Q: How does a helical binder hold on to a sheet whose exposed face mixes charged, polar and oily side chains? The target is an invasion associated locus B family protein from Paracoccus, and the design is a 93-residue minibinder.

Target sequence: MKKLGRISIWVMCIALPASSLVTPKAHAWELGKAADSAWTAESSDGIRLRFSCSRGTGRLSMMLTDLSKGADLSAPLASIEASESLMLTIQLPDGRTSRKPIASFNEQGSVAAEIPAGSFDLEAFANGQSLILEDVGTARALFRSGMKGTGAARLAFSERCGI

Starting binder: SEEEKKLQKILAKILAFIMKHKGDPEKAASFLQKQLKSLTLSEMKKLFEMFQKYVQSTPPPPGSPEKKILGKMLTRFENMVYLAEIKEEAKKK

Modelled complex:
């Protein structure tokens, strides 16, 4: 009886730092940084949406990639009309929305876009609650997610890419 | 190194083609993609860093056709490296 109390206290002291480190970072957008580039990405239902930048471009790259077929990345997105008519909608916590029409193209079977940094609402991206990417022509939602972690991504884009 | 000499040769080809076709970004992107086909992912990443360094250090006037096409190709190159990374990850499964 008395030994369990001492063991519990000792284990709790040791576990406190590990407890903080083990807390899952569920549903946050992934973030990667290099000296002069940064990217952020989120996956939902085997579809990955990625935004990236490199210093010197003045642009934000968007890539929508279907990961569900393993190495055959072109097959599932081939049924999406890759059109110049996508709509990115960000819902803000205060009920406002930010909507960005996006011209897209095919990049090796993925849906891709180059977005001038000055035309992208980076503040809404940083502070948004949810994000939807739609094909305007079919009204299909291509991707939906929360936006936890996009604030850190916004800071990385400024720091590494100057946007 | 021998790898670095190989990649410098490829970089020179890519830059020459880009400069020759400044008005046709899709033709330049197709050439870039063709040059990357024979490279490993490690080589592609190193070549990307070399290209990025060139773009950042090159003094064409801001807004010039040369600076504009280099910026566009840097973005396309990054996309191609990313897709190559995705393919490599898929092969591990």
């Amino acid at each position: 009886m008395k030994k369990l109390g001492r063991i519990s206290i000792w284990v709790m002291c040791i576990a406190l730092p590990a407890s903080s480190l083990v807390t899952p970072k569920a549903h946050a957008w992934e973030l990667g940084k290099a000296a002069d580039s940064a990217w952020t990405a989120e996956s939902s239902d085997g579809i990955r949406l990625r935004f990236s930048c490199s210093r010197g471009t003045g642009r934000l790259s968007m890539m929508l990639t279907d990961l569900s077929k393993g190495a055959d990345l072109s097959a599932p997105l081939a049924s999406i009309e890759a059109s110049e008519s996508l709509m990115l909608t960000i819902q803000l916590p205060d009920g406002r929305t930010s909507r960005k029409p996006i011209a897209s193209f095919n990049e090796q079977g993925s849906v891709a876009a180059e977005i001038p940094a000055g035309s992208f609402d980076l503040e809404a991206f940083a502070n948004g609650q949810s994000l939807i990417l739609e094909d305007v022509g079919t009204a299909r939602a291509l991707f939906r997610s929360g936006m936890k972690g996009t604030g850190a991504a916004r800071l990385a884009f400024s720091e590494r890419c100057g946007i | 190194s021998e790898e670095e000499k190989k990649l410098q040769k490829i970089l020179a080809k890519i830059l020459a083609f880009i400069m020759k076709h400044k008005g046709d970004p899709e033709k330049a992107a197709s050439f870039l993609q063709k040059q990357l086909k024979s490279l490993t992912l490690s080589e592609m990443k190193k070549l990307f860093e070399m290209f990025q360094k060139y773009v950042q250090s090159t003094p064409p006037p801001p807004g010039s056709p040369e600076k504009k096409i280099l910026g566009k190709m840097l973005t396309r190159f990054e996309n191609m490296v990313y897709l190559a990374e995705i393919k490599e990850e898929a092969k591990k499964k």

A: It has to cover the oily groups while offering partners to the polar ones it takes out of water. The starting binder meets the site mainly through its fourth helix. All structures and binding changes here are computed predictions, with no measurement to confirm them.

Q: Would Arg76Ile, in the binder's helix 4, make a stronger or a weaker candidate?

A: Far weaker, the prediction says. Arg76 lies against target Phe105 and forms a salt bridge with target Glu107. With isoleucine, no reliable bound arrangement emerges, probably because a short, neutral side chain cannot replace that reach and charge. The starting design remains the current lead.

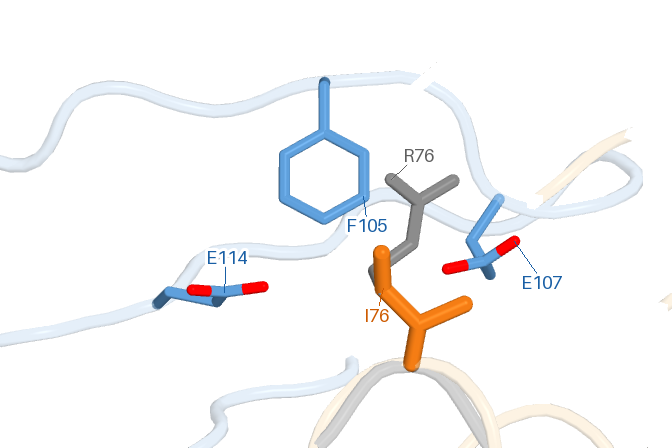
Arg76Ile is overlaid on the earlier pose, with the old side chain gray, the new one orange, and target Phe105, Glu107 and Glu114 blue. Each close-up shows one of several predicted models, with close polar atoms joined by dashes; the text goes by what most predictions agree on, which may be fewer bonds.

Q: Would Gln52Leu, in helix 3, be a gain or a loss for binding?

A: A predicted gain. Glutamine hydrogen-bonds to the backbone of target Asp36, whereas leucine rests on target Ser54, which binder Leu74 releases. Binder Gln33 also gains a hydrogen bond to target Gln108, so the benefit may reflect a small resettling. This becomes the current lead.

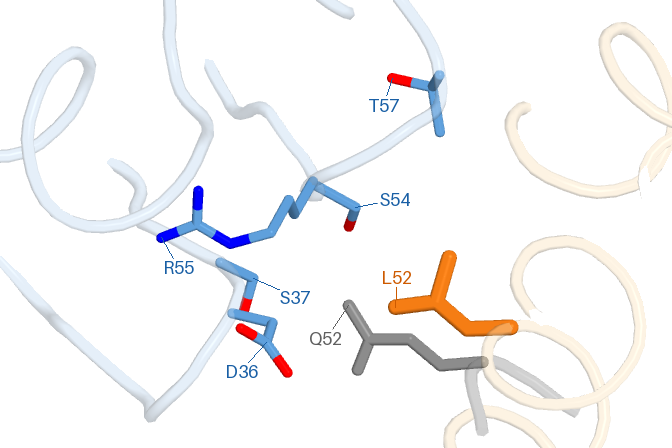
Gln52Leu is shown with target Asp36, Ser54 and Thr57.

Q: Does Lys72His, in helix 4, improve affinity?

A: Yes, predicted affinity improves. Lysine only grazes target Glu114. Histidine hydrogen-bonds to it and presses against both it and target Phe105, though binder Gln33 loses its hydrogen bond. A polar ring plausibly suits this pairing of an acid and an aromatic. The mutation is kept.

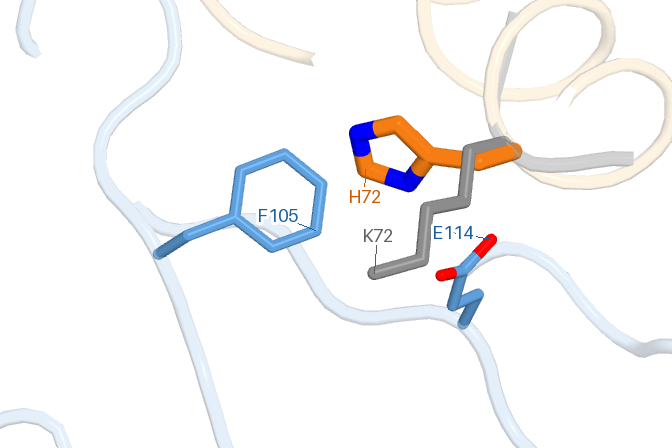
Lys72His is shown with target Phe105 and Glu114, the old binder overlaid on the new pose.

Q: Is a candidate with Tyr82His and Leu83Glu stronger or weaker?

A: Far weaker, as modelled. In helix 4, Tyr82 covers target Arg50 and Met63, while Leu83 meets target Met63, Glu107 and Gln108. The variant cannot be placed with confidence. An acid beside target Glu107 may be repelled, but the two effects are not separable. Both mutations are dropped.

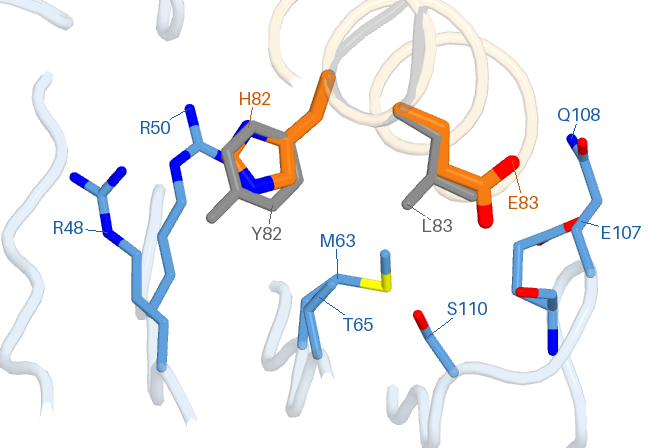
Tyr82His and Leu83Glu are overlaid on the earlier pose near target Arg50, Met63 and Glu107.

Q: Would Gln33Val, in helix 2, together with Arg76Glu be a gain or a loss?

A: A large computed loss, with no dependable docking. Gln33 only brushes target Gln108, while Arg76 holds target Phe105 and Glu107. Turning a salt bridge into two facing acids is a likely cause, although valine may contribute. The current lead stands.

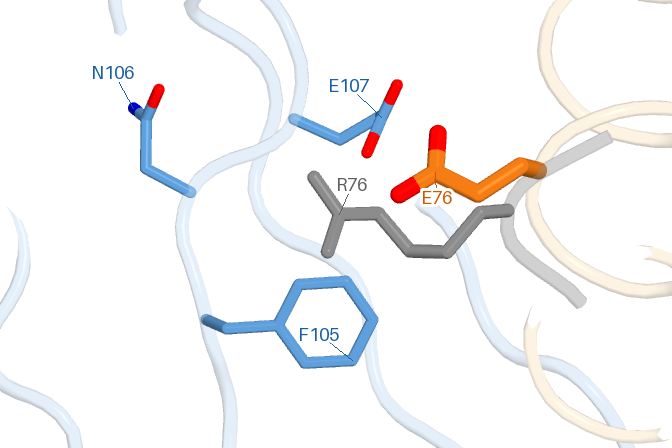
Arg76Glu is shown with target Phe105, Asn106 and Glu107.

Q: Can you tell me whether Gln33Lys alone improves affinity?

A: No, predicted affinity is steady. Lysine makes fuller contact with target Gln108 than glutamine does, while binder Leu83 loses touch with target Glu107. These small shifts may offset each other, and Gln33 stays.

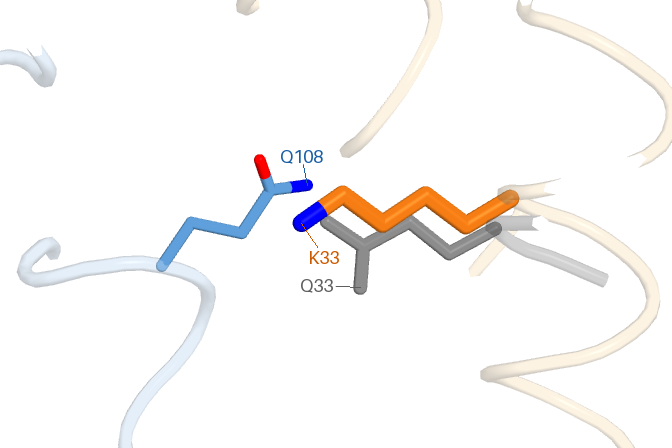
Gln33Lys is shown beside target Gln108.

Q: Would Arg76Tyr with Leu83Ile make a stronger or a weaker candidate?

A: Far weaker, by prediction, and its placement is uncertain. Tyrosine cannot reproduce arginine's salt bridge to target Glu107, and isoleucine's earlier branching may fit poorly where leucine meets target Met63. Either could matter, and neither is kept.

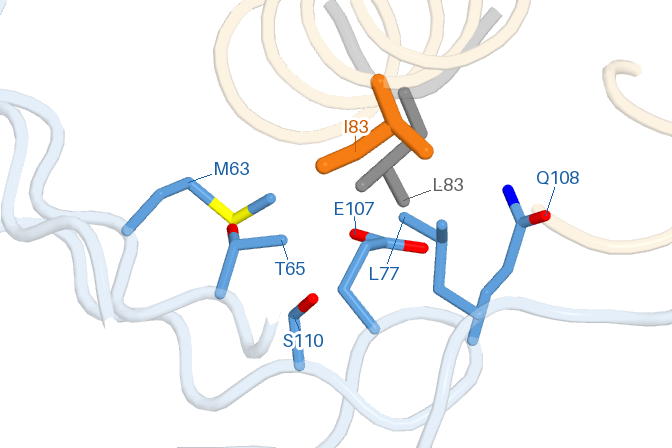
Leu83Ile is overlaid on the earlier pose near target Met63, Glu107 and Gln108.

Q: Is Ile86Trp, in helix 4, a gain or a loss?

A: A large predicted loss. Isoleucine nestles against target Leu67 and Leu77. Tryptophan keeps the first but trades the second for target Arg48, suggesting that its broad ring fits this oily patch badly. Ile86 stays.

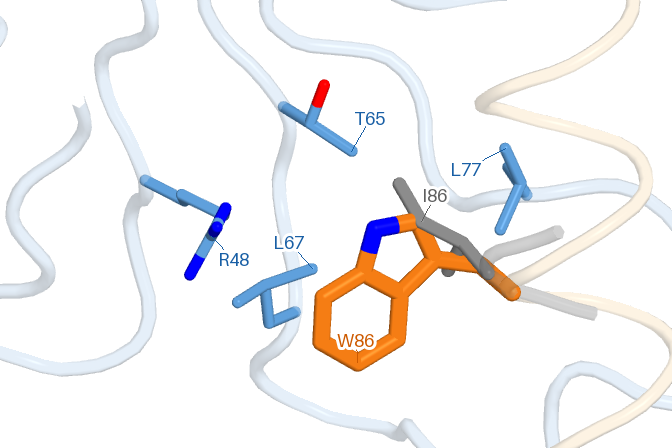
Ile86Trp is shown with target Arg48, Thr65, Leu67 and Leu77.

Q: Does Leu52Glu raise affinity?

A: No, computed affinity is about level. Packing against target Ser54 gives way to a hydrogen bond with it. Binder Gln56 gains bonds to that serine and the target's Asp36 backbone, and binder Thr75 replaces Asn79 as the partner of target Ser61. Polar contacts apparently serve as well here, but the current lead retains leucine.

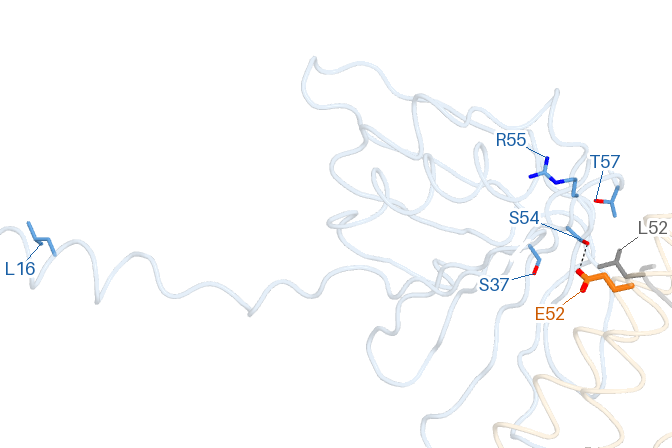
Leu52Glu is shown with target Ser37, Ser54 and Arg55.

Q: Would the His72Met candidate be stronger or weaker?

A: Much weaker, in the prediction. Methionine only skims target Glu114, giving up histidine's hydrogen bond there and its packing with target Phe105. Like lysine, this flexible chain seems a poor substitute for a polar ring. His72 remains.

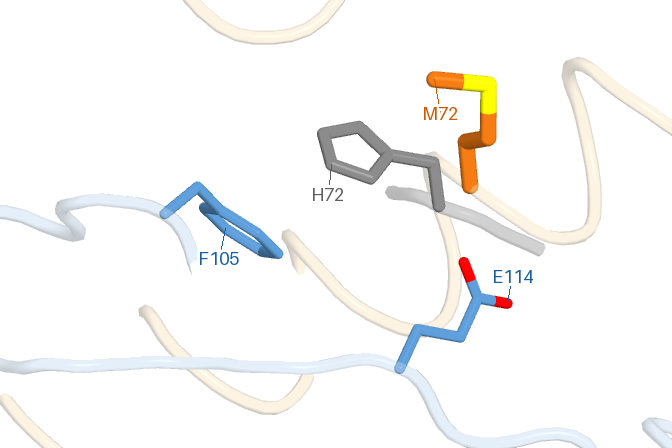
His72Met is shown with target Phe105 and Glu114.

Q: Would Glu49Met, Glu78Lys and Lys87Glu together be a gain or a loss?

A: A large modelled loss. Position 49, in helix 3, has no lasting target contact either way. In helix 4, position 78 loses its hydrogen bond to target Ser52, and position 87 leaves target Leu77. Binder Leu52, His72 and Ala90 also lose packing, though Gln33 gains some. Lysine near target Arg50 may be repelled, but no single mutation can take the blame. All are discarded.

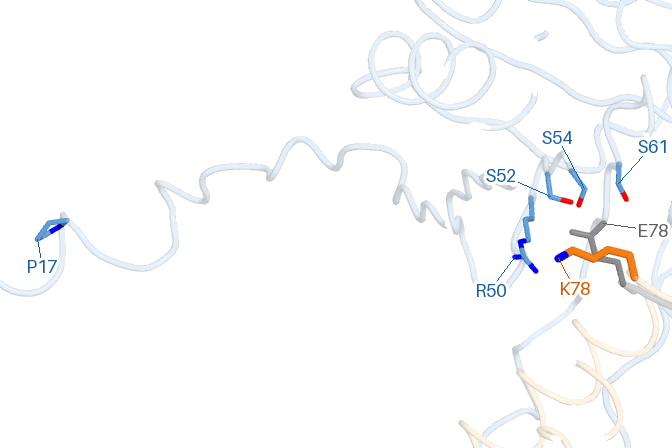
Glu78Lys is shown with target Arg50, Ser52 and Ser54.

Q: Does Gln33Met with Met50Ala improve affinity?

A: No, expected affinity holds steady. Met33 settles against target Gln108, which glutamine hardly reaches, while position 50 in helix 3 has no consistent target contact before or after. The extra packing seems to add little, and neither mutation carries forward.

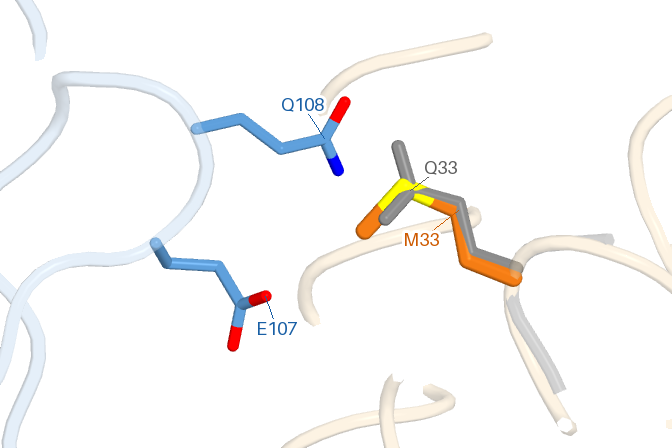
Gln33Met is shown with target Glu107 and Gln108.

Q: Is Lys87Met a stronger or a weaker candidate?

A: Neither; it is predicted to be equivalent. Methionine lies against target Leu77 as lysine does, suggesting that this contact needs no charge. Binder Gln33 engages target Gln108, while binder Ala90 leaves target Ala71. The current lead is unchanged.

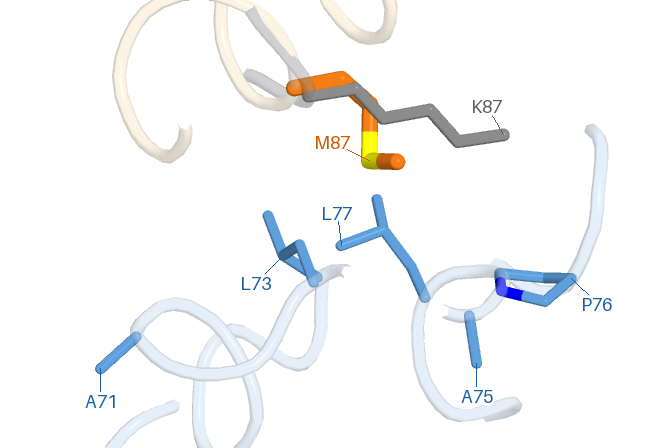
Lys87Met is shown with target Ala71, Leu73 and Leu77.

Q: Would Glu78Asp with Lys87Arg be a gain or a loss?

A: A computed gain. The shorter acid keeps the hydrogen bond to target Ser52 and adds a salt bridge with target Arg50. Arg87 exchanges packing against target Leu77 for a hydrogen bond to target Gln108, and binder Ala90 loses target Ala71. Either new polar link could explain the gain, and both mutations enter the current lead.

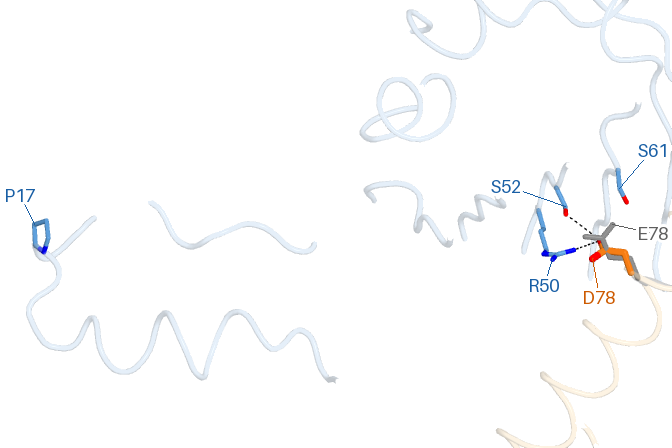
Glu78Asp is shown with target Arg50, Ser52 and Ser61.

Q: Do Gly71Val, Tyr82Glu and Arg87Gln, all in helix 4, improve affinity?

A: Yes, modelled affinity improves. Valine rests on target Thr57 and Arg59, where glycine makes scant contact. Glu82 preserves tyrosine's packing with target Arg50 and Met63, and replaces a hydrogen bond to target Arg48 with salt bridges to both arginines. Gln87 meets target Leu73 in place of Gln108. Binder His72 and Thr75 lose some contact with target Glu114, while Gln33 and Leu52 gain contacts elsewhere. Charge pairing and fuller packing plausibly help, though their shares are unknown. All three mutations carry forward.

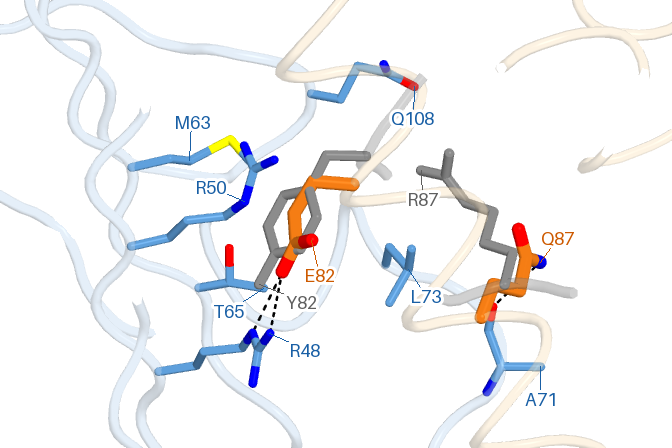
Tyr82Glu and Arg87Gln are shown with target Arg48, Arg50, Met63, Leu73 and Gln108.

Q: Would Leu74Asn, in helix 4, make a stronger or a weaker candidate?

A: Neither, by prediction. Leucine barely reaches target Thr57; asparagine sits against it and hydrogen-bonds to target Ser54, while binder Thr75 bonds to target Ser61. The new bonds may only repay the cost of shedding water. Leu74 stays.

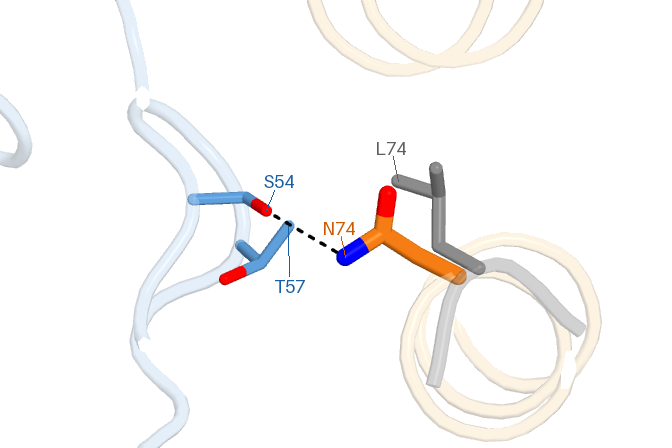
Leu74Asn is shown with target Ser54 and Thr57.

Q: Is Ile86Leu a gain or a loss?

A: Neither one, as computed. Leucine keeps isoleucine's present contacts with target Thr65 and Leu67 and adds target Arg48. Tryptophan also reaches that arginine, so its penalty more likely comes from bulk than from that contact. Ile86 is retained.

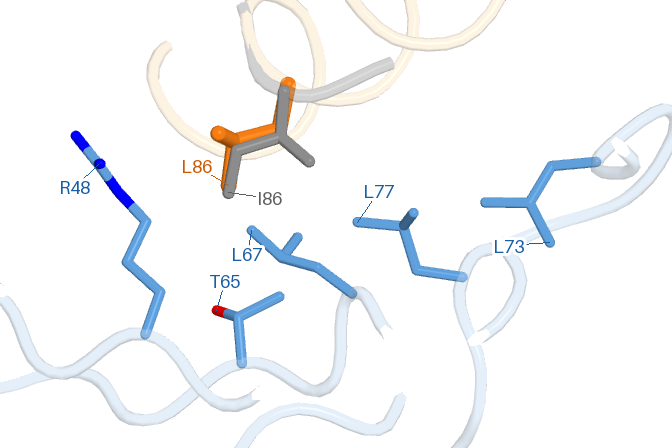
Ile86Leu is shown with target Arg48, Thr65 and Leu67.

Q: Which design comes out best overall?

A: The one carrying Gln52Leu, Gly71Val, Lys72His, Glu78Asp, Tyr82Glu and Lys87Gln. It is predicted to bind far better than the start, with a confidently modelled interface.

Final binder: SEEEKKLQKILAKILAFIMKHKGDPEKAASFLQKQLKSLTLSEMKKLFEMFLKYVQSTPPPPGSPEKKILVHMLTRFDNMVELAEIQEEAKKK

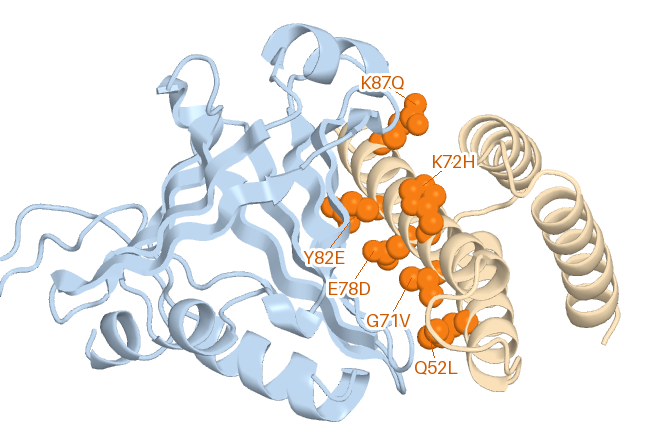
The final complex shows the target in pale blue and the binder in pale orange, with side chains that differ from the start as orange spheres.

Q: What does this target want from a binder?

A: The predictions favor a helix 4 that matches charges across the sheet. On one side, Arg76 and His72 pair with target Glu107 and Glu114 and share target Phe105. On the other, Asp78 pairs with target Arg50, and Glu82 with target Arg48 and Arg50, although neither mutation is assessed alone. Between them, binder Asn79, never varied, hydrogen-bonds to target Ser61 and Glu107.

Modest aliphatic side chains at binder positions 71, 83 and 86 supply packing in the favored design. Position 52 accepts leucine or glutamate, and positions 33, 74 and 87 allow some variety. The predictions argue against replacing Arg76, putting a flexible chain at 72 or a bulky ring at 86, and, less certainly, placing a positive charge at 78 or an acid at 83.